User: What surface of bacterial acetolactate synthase does this 63-residue minibinder cover?

Target: MQSLQKNPQVILELAVRNHPGVMTHVCGLFARRAFNVEGILCMPLKDGTQSRIWLLVADDQRLVQMISQVEKLEDVLQVKRHNEDMRVFEQLEAFFQ

Starting binder: GIVFDGMSPEDIRIAYEKMDRYPEFRRFVEEAVMSGAQARIRIERDANGRPIAILTAEPPPPQ

Structure prediction before any mutation:
Amino acid sequence: MQSLQKNPQVILELAVRNHPGVMTHVCGLFARRAFNVEGILCMPLKDGTQSRIWLLVADDQRLVQMISQVEKLEDVLQVKRHNEDMRVFEQLEAFFQ
Amino acid sequence: GIVFDGMSPEDIRIAYEKMDRYPEFRRFVEEAVMSGAQARIRIERDANGRPIAILTAEPPPPQ
Repeated sequence: MQSLQKNPQVILELAVRNHPGVMTHVCGLFARRAFNVEGILCMPLKDGTQSRIWLLVADDQRLVQMISQVEKLEDVLQVKRHNEDMRVFEQLEAFFQ
Repeated sequence: GIVFDGMSPEDIRIAYEKMDRYPEFRRFVEEAVMSGAQARIRIERDANGRPIAILTAEPPPPQ
């Protein structure tokens, strides 16, 4: 088994309301700051009122401030930070089940 | 299934490169497909032109 070559990454897990434009607002916040976002994973929940969004971002000194700003967005209900812990995959797996 | 809506061949290549480099993307696609959902993938670009992969799990179609 070989280790993957990758930079340190942080996964931000957001609980959001399903309102038009919520993804644009979240992405816009990071884009305006030129914060490096590798990708965004989005899953609408079956109840139709919320989604889960996972942002894969660089571990950056500005991240604490970015999390605070994301938490202030009207449609963002919760933000969790997951570092390079493989248990994030276990949580995603259970979430799809 | 996997859906590459509106993506150029270059965007599709970038998406595969990101899934190869970042196992979180690959795992998300695998979990969505195994659960019967569709994984919709597209590429957006930030203000500096850097590609951002956007992966959405869509509910399975009705039986």

Reply: It covers a strand edge, target Glu38 to Cys42, and a neighboring hydrophobic patch that includes target Leu41, Trp54, Leu56, Phe89 and Phe96. The binder's third strand pairs with that edge, while its second helix lies over the patch. All structures and binding outcomes here are predictions from a modeled interface, not measurements.

User: The first design changes binder phenylalanine 25 to aspartate, alanine 47 to tyrosine and isoleucine 52 to histidine. What happens?

Reply: The helical Phe25 rests on target Glu38, Gly39, Leu41 and Leu56, loop residue Ala47 grazes target Ala31, and strand residue Ile52 meets target Val37, Gly39 and Ile40. The predicted effect is strongly negative. No reliable pose emerges, possibly because polar groups replace hydrophobic packing.

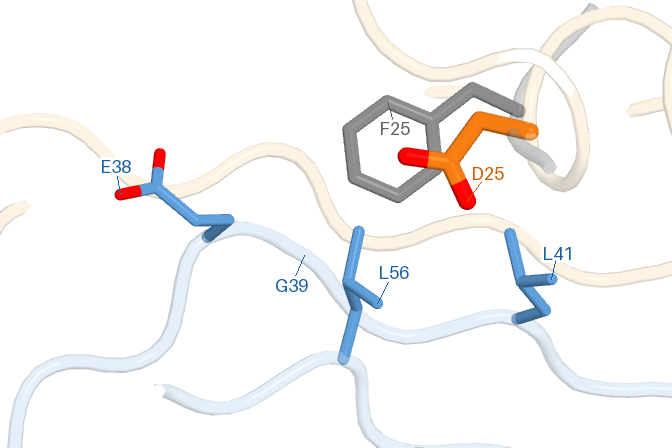
Phenylalanine 25 to aspartate is overlaid on the earlier pose, with the old side chain gray, the new orange, and target Glu38, Gly39, Leu41 and Leu56 blue. Here and below, any dashes link polar atoms that lie close in one sampled model; some don't hold up in repeat predictions, and the text doesn't count them.

User: What about phenylalanine 28 to tryptophan?

Reply: From the second helix, Phe28 touches target Leu41, Trp54 and Phe96. This design is predicted to bind more tightly and becomes the running best. The pose shifts, and the larger ring leaves target Phe96 but adds Ile11, Ile40, Leu56 and Val88, probably burying more hydrophobic surface.

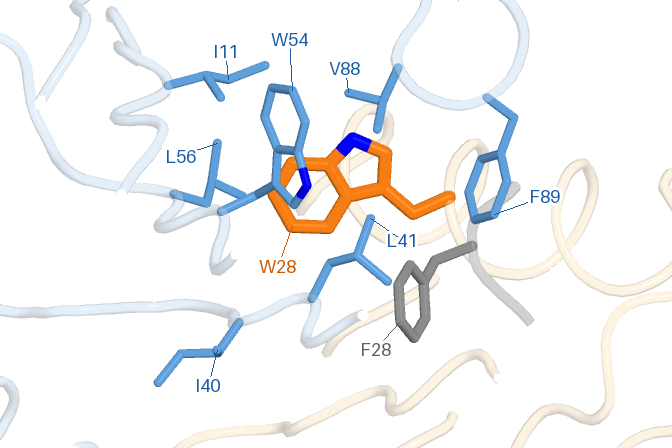
Phenylalanine 28 to tryptophan appears with target Ile11, Leu41, Trp54 and Val88.

User: And arginine 50 to leucine, isoleucine 52 to serine and alanine 53 to glutamate?

Reply: Along the pairing strand, Arg50 bonds with target Asn36 and Glu38, Ile52 touches target Val37 and Ile40, and Ala53 shares a backbone hydrogen bond with target Ile40. The calculation strongly disfavors the design and cannot place it confidently. Removing a salt bridge while adding an acid near target Glu38 may contribute.

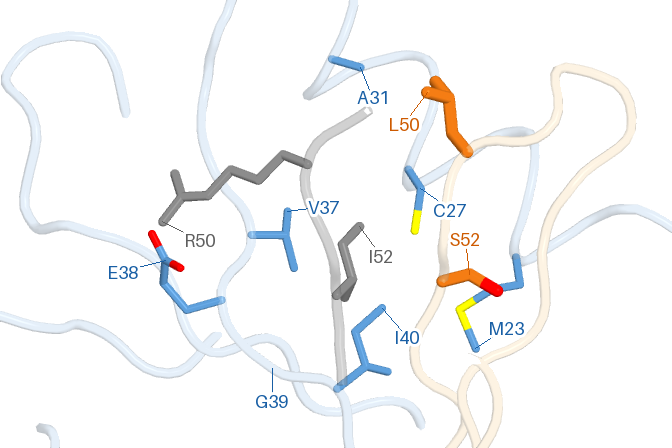
Arginine 50 to leucine and isoleucine 52 to serine are overlaid on the earlier pose near target Val37, Glu38 and Ile40.

User: How about isoleucine 52 to phenylalanine, leucine 55 to tyrosine and alanine 57 to leucine?

Reply: These strand residues touch target Val37 and Ile40, Leu41, and Phe89, respectively. The result is a large predicted loss. Backbone pairing survives, and binder Tyr55 and Leu57 both meet target Leu41, so the contacts offer no clear explanation.

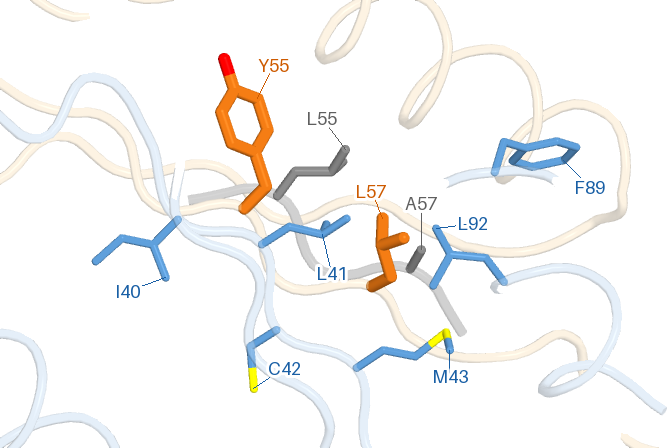
Alanine 57 to leucine and leucine 55 to tyrosine appear beside target Leu41, Cys42 and Phe89.

User: What of tyrosine 22 to isoleucine, arginine 50 to glycine and isoleucine 52 to tyrosine?

Reply: Binder Tyr22, in a loop, hydrogen bonds to target Glu38, Arg50 pairs with that same acid, and Ile52 covers target Val37 and Ile40. The design is predicted to bind much more weakly. Both polar bonds vanish, as does binder Lys18's salt bridge, and Tyr52 turns to target Cys27. Leaving the acid without partners is plausibly costly.

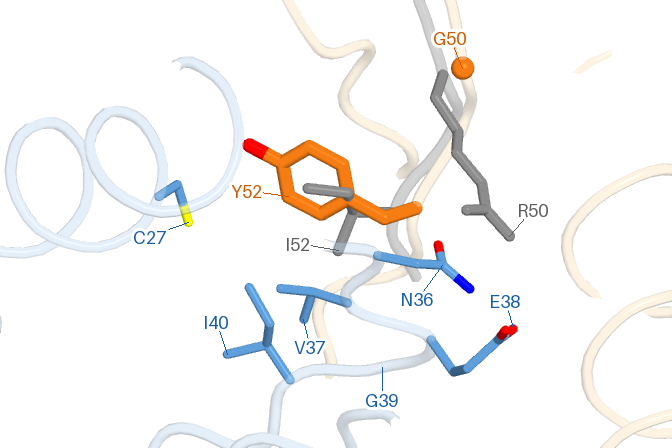
Isoleucine 52 to tyrosine and arginine 50 to glycine appear with target Cys27, Asn36 and Glu38.

User: Take isoleucine 52 to glutamate, alanine 53 to phenylalanine and leucine 55 to tyrosine.

Reply: Together, the original residues line target Val37 and Ile40 to Cys42. These edits are predicted to destabilize the complex greatly. There is no dependable pose, though charge and bulk may fit this hydrophobic edge poorly.

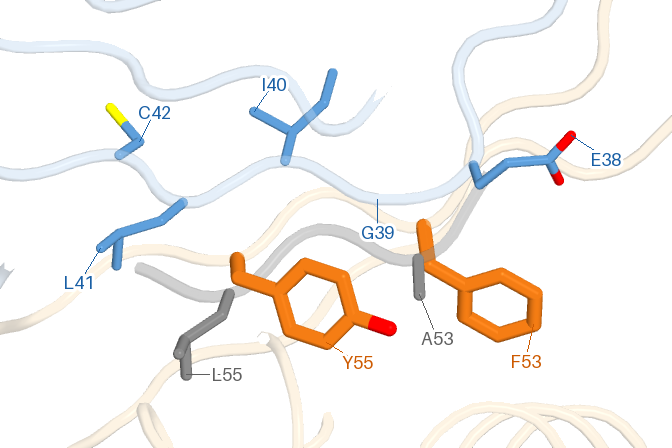
Leucine 55 to tyrosine and alanine 53 to phenylalanine are overlaid on the earlier pose along target Glu38 to Cys42.

User: What follows from arginine 50 to lysine, isoleucine 54 to lysine and leucine 55 to threonine?

Reply: Arg50 engages target Asn36 and Glu38, while Ile54 and Leu55 cover target Ile40 and Leu41. A large loss is predicted, with the pose uncertain. The strand may need the nonpolar side chains it loses from both faces.

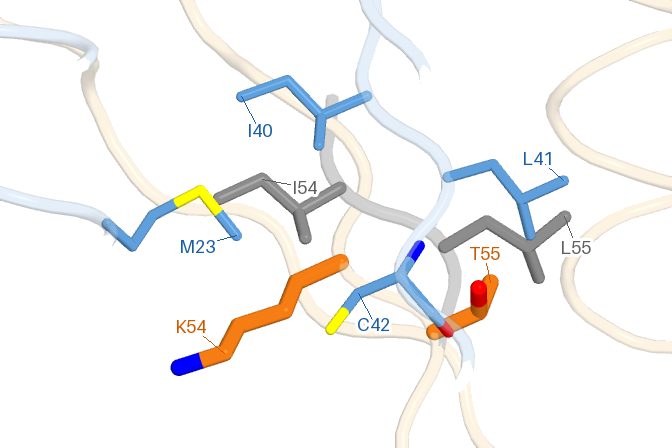
Leucine 55 to threonine and isoleucine 54 to lysine are overlaid on the earlier pose near target Met23, Ile40 and Leu41.

User: And tyrosine 22 to histidine, isoleucine 54 to valine and leucine 55 to phenylalanine?

Reply: Tyr22 bonds to target Glu38, and the strand pair sits against target Ile40 and Leu41. The design is heavily disfavored by the calculation. Similar packing remains, but target Glu38 loses its hydrogen bond from binder position 22 and its salt bridge with binder Arg50, which may matter.

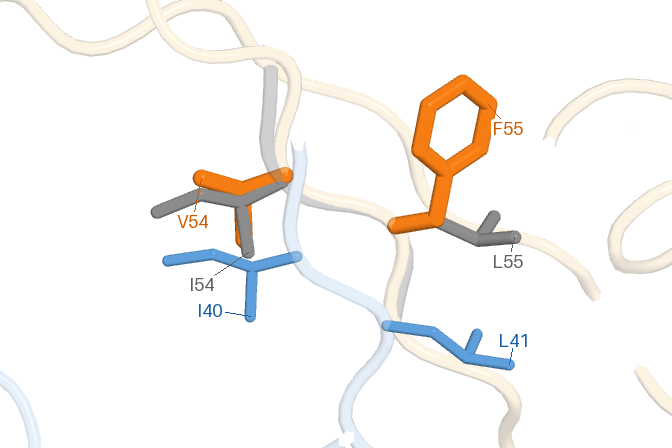
Leucine 55 to phenylalanine and isoleucine 54 to valine appear against target Ile40 and Leu41.

User: What about tryptophan 28 to phenylalanine, alanine 37 to leucine and leucine 55 to isoleucine?

Reply: Trp28 occupies the patch around target Trp54, loop residue Ala37 touches target Phe96, and Leu55 meets target Leu41. The predicted gain is large, making this the running best. In a shifted pose, Phe28 contacts target Leu41, Cys42, Met43, Trp54, Leu92 and Phe96. Leu37 adds target Met43, and Ile55 preserves the pairing. Since tryptophan is favored in the earlier single edit, the benefit probably depends on the accompanying changes.

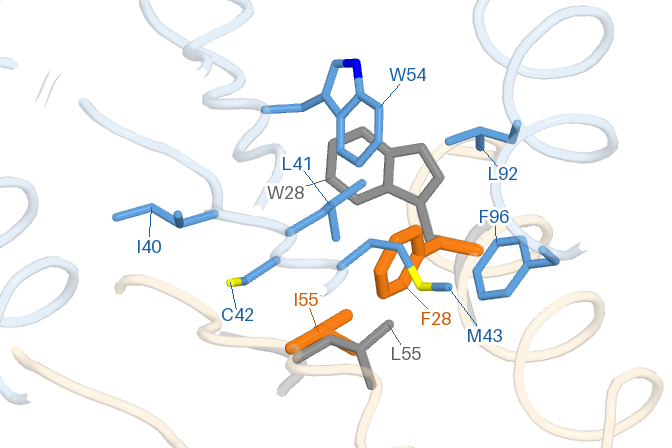
Tryptophan 28 to phenylalanine and leucine 55 to isoleucine appear near target Leu41, Trp54 and Phe96, with the old binder overlaid on the new pose.

User: How does arginine 27 to valine fare?

Reply: This helical arginine lies against target Phe89. The predicted effect is negative. Valine keeps that contact, but binder Phe28 loses target Cys42 and Phe96. Perhaps a beta-branched residue, less suited to helices, disturbs its neighbor's seating.

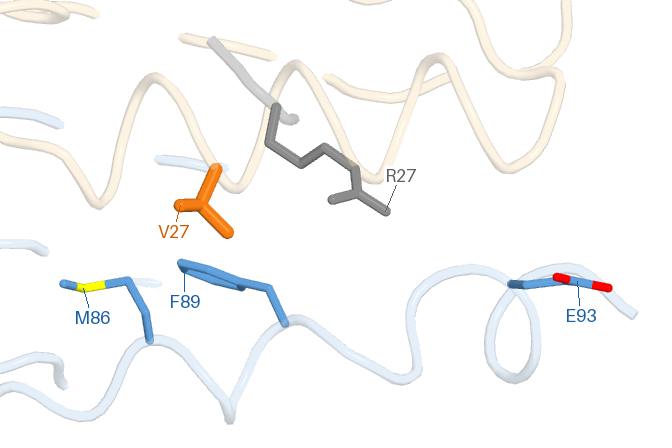
Arginine 27 to valine appears with target Met86, Phe89 and Glu93.

User: Consider phenylalanine 28 to glutamate, leucine 37 to tyrosine and alanine 53 to glutamine.

Reply: Phe28 and Leu37 share target Met43 and Phe96, while Ala53 pairs with target Glu38 and Ile40. Much weaker binding is predicted. The pose moves, pairing persists and Tyr37 bonds to target Pro44's backbone, but Glu28 hardly reaches target Leu41 and Trp54. Losing the ring probably leaves the patch poorly filled.

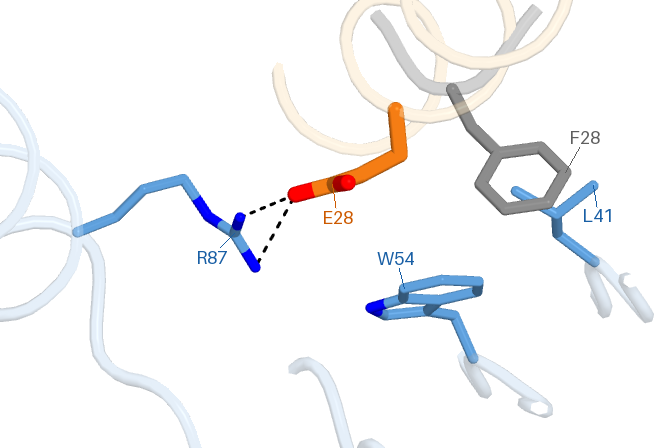
Phenylalanine 28 to glutamate appears near target Leu41 and Trp54, with the old binder overlaid on the new pose.

User: And glutamate 31 to serine?

Reply: On the second helix, Glu31 touches target Phe96 and sits near the like-charged target Glu93. Predicted binding is essentially unchanged. Serine keeps the ring contact, so removing the repulsion alone seems insufficient.

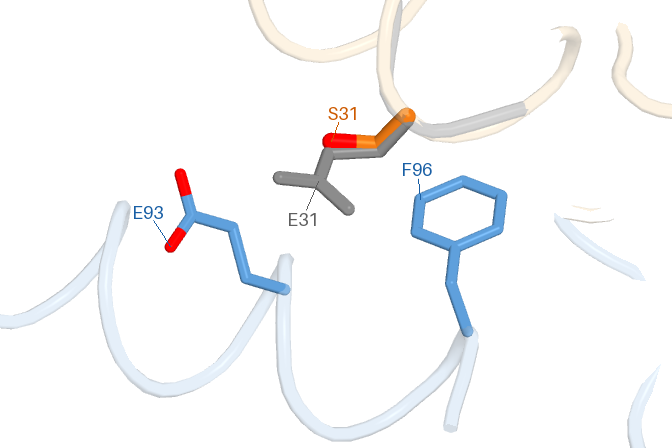
Glutamate 31 to serine appears beside target Glu93 and Phe96.

User: What about isoleucine 54 to leucine?

Reply: Ile54 now touches target Met23, Cys27 and Ile40. The calculation is about neutral, and the running best stands. Leucine retains the first two contacts, suggesting that a similar hydrophobic residue serves equally well.

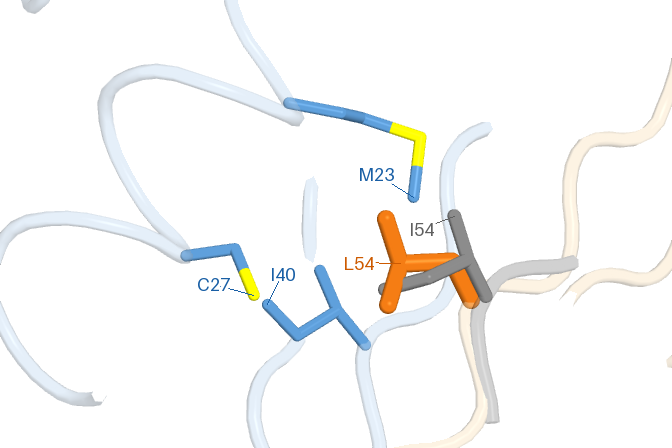
Isoleucine 54 to leucine appears with target Met23, Cys27 and Ile40.

User: Take phenylalanine 28 to tryptophan, aspartate 46 to leucine and isoleucine 54 to tryptophan.

Reply: Phe28 fills the central patch, Asp46 on the second strand meets target Ala31 and Ala34, and Ile54 covers target Met23, Cys27 and Ile40. The predicted effect is sharply negative. Leu46 reaches target Cys27, which binder position 54 loses. Trp28 again reaches target Ile11 in a shifted pose, and binder Phe25 loses target Glu38, Leu41 and Leu56, a likely cost.

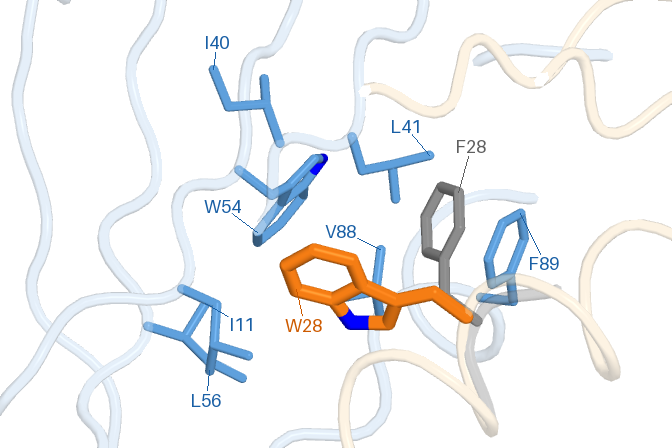
Phenylalanine 28 to tryptophan appears near target Ile11, Leu41 and Trp54, with the old binder overlaid on the new pose.

User: How about phenylalanine 25 to serine, glutamate 31 to lysine and leucine 37 to phenylalanine?

Reply: Phe25 covers target Glu38, Gly39, Leu41 and Leu56, and the other two touch target Phe96. This design is predicted to destabilize the complex substantially. Lys31 gains a salt bridge to target Glu93 and Phe37 keeps the loop's contacts, but Ser25 only skims the target leucines. The lost packing probably outweighs the charge pair.

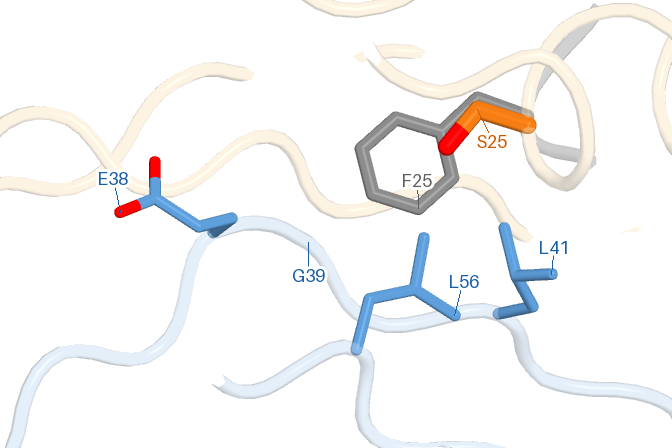
Phenylalanine 25 to serine appears with target Glu38, Gly39, Leu41 and Leu56.

User: And phenylalanine 25 to lysine, phenylalanine 28 to tyrosine and isoleucine 52 to arginine?

Reply: Both rings touch target Leu41, and Ile52 meets target Val37 and Ile40. The calculation strongly disfavors this design, yielding no trustworthy pose. Burying charges and a hydroxyl on nonpolar surface may be responsible.

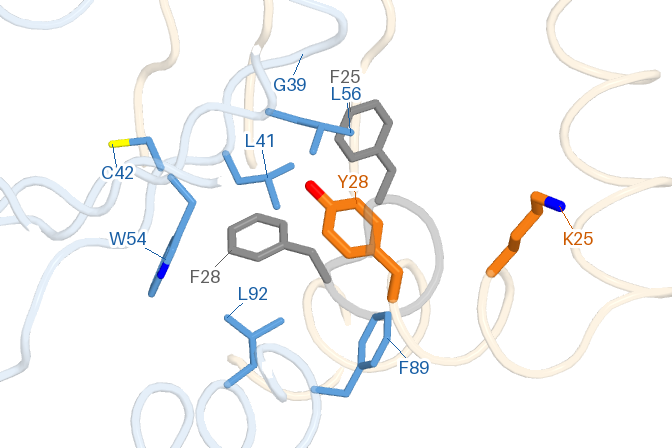
Phenylalanine 28 to tyrosine and phenylalanine 25 to lysine are overlaid on the earlier pose near target Leu41, Trp54 and Leu56.

User: What of glutamate 24 to isoleucine, phenylalanine 25 to leucine and glutamate 31 to leucine?

Reply: These helical glutamates sit near target acids Asp85 and Glu93, respectively, while Phe25 spans target Glu38, Gly39, Leu41 and Leu56. Tighter binding is predicted, giving a new running best. Ile24 contacts target Ile11, Leu56, Phe89 and Leu92, Leu25 retains target Leu41 and Leu56, and Leu31 meets target Leu92, Glu93 and Phe96. Exchanging repulsion for packing likely helps, though no edit is isolated.

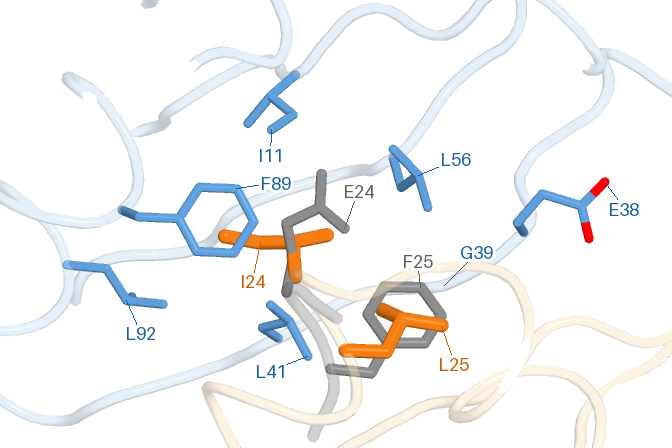
Glutamate 24 to isoleucine and phenylalanine 25 to leucine appear with target Ile11, Leu41, Leu56 and Phe89.

User: What about lysine 18 to tyrosine, alanine 32 to leucine and isoleucine 52 to serine?

Reply: From the first helix, Lys18 bonds to target Glu38's side chain and backbone. Ala32 brushes target Phe96, and Ile52 covers target Val37 and Ile40. The predicted loss is large. Leu32 leans on target Phe96 and Ser52 bonds to target Val37's backbone, but Tyr18 scarcely reaches the acid. The new contacts apparently cannot replace the salt bridge and strand packing.

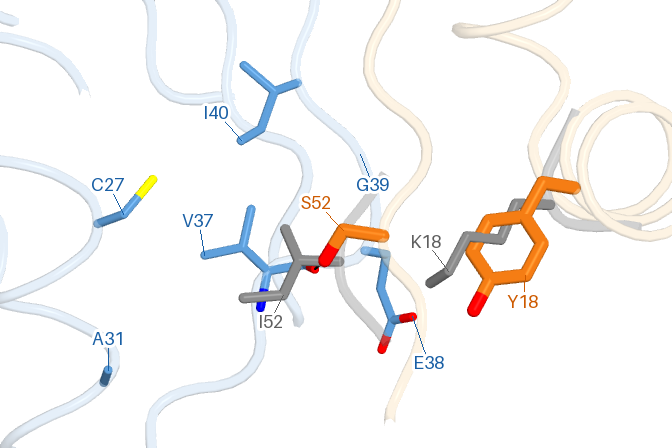
Isoleucine 52 to serine and lysine 18 to tyrosine appear with target Val37, Glu38 and Ile40.

User: Which design is best overall?

Reply: It carries glutamate 24 to isoleucine, phenylalanine 25 to leucine, glutamate 31 to leucine, alanine 37 to leucine and leucine 55 to isoleucine. It is predicted to bind much more tightly than the start, with a confidently modeled interface.

Sequence: GIVFDGMSPEDIRIAYEKMDRYPILRRFVELAVMSGLQARIRIERDANGRPIAIITAEPPPPQ

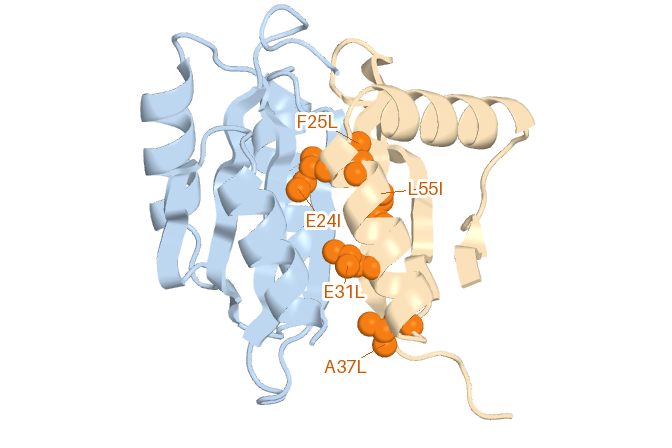
The final complex shows the target pale blue, the binder pale orange and side chains differing from the start as orange spheres.

User: What does this target want from a binder?

Reply: The predictions favor a strand that pairs through binder positions 53, 55 and 57 with target Glu38, Ile40 and Cys42, carrying aliphatic side chains at binder 52, 54 and 55. Over the hydrophobic patch, they favor binder Phe28 surrounded by Ile24, Leu25, Leu31 and Leu37, with tryptophan at 28 depending on context. At the rim, they favor keeping binder Lys18 and Tyr22 on target Glu38, and binder Arg27 by target Phe89 and Glu93.

They disfavor designs with polar or charged residues at binder 25, 28 or 52, aromatic bulk along the pairing strand, or fewer partners for target Glu38. Most of these preferences come from combined edits, so each position's share remains an inference.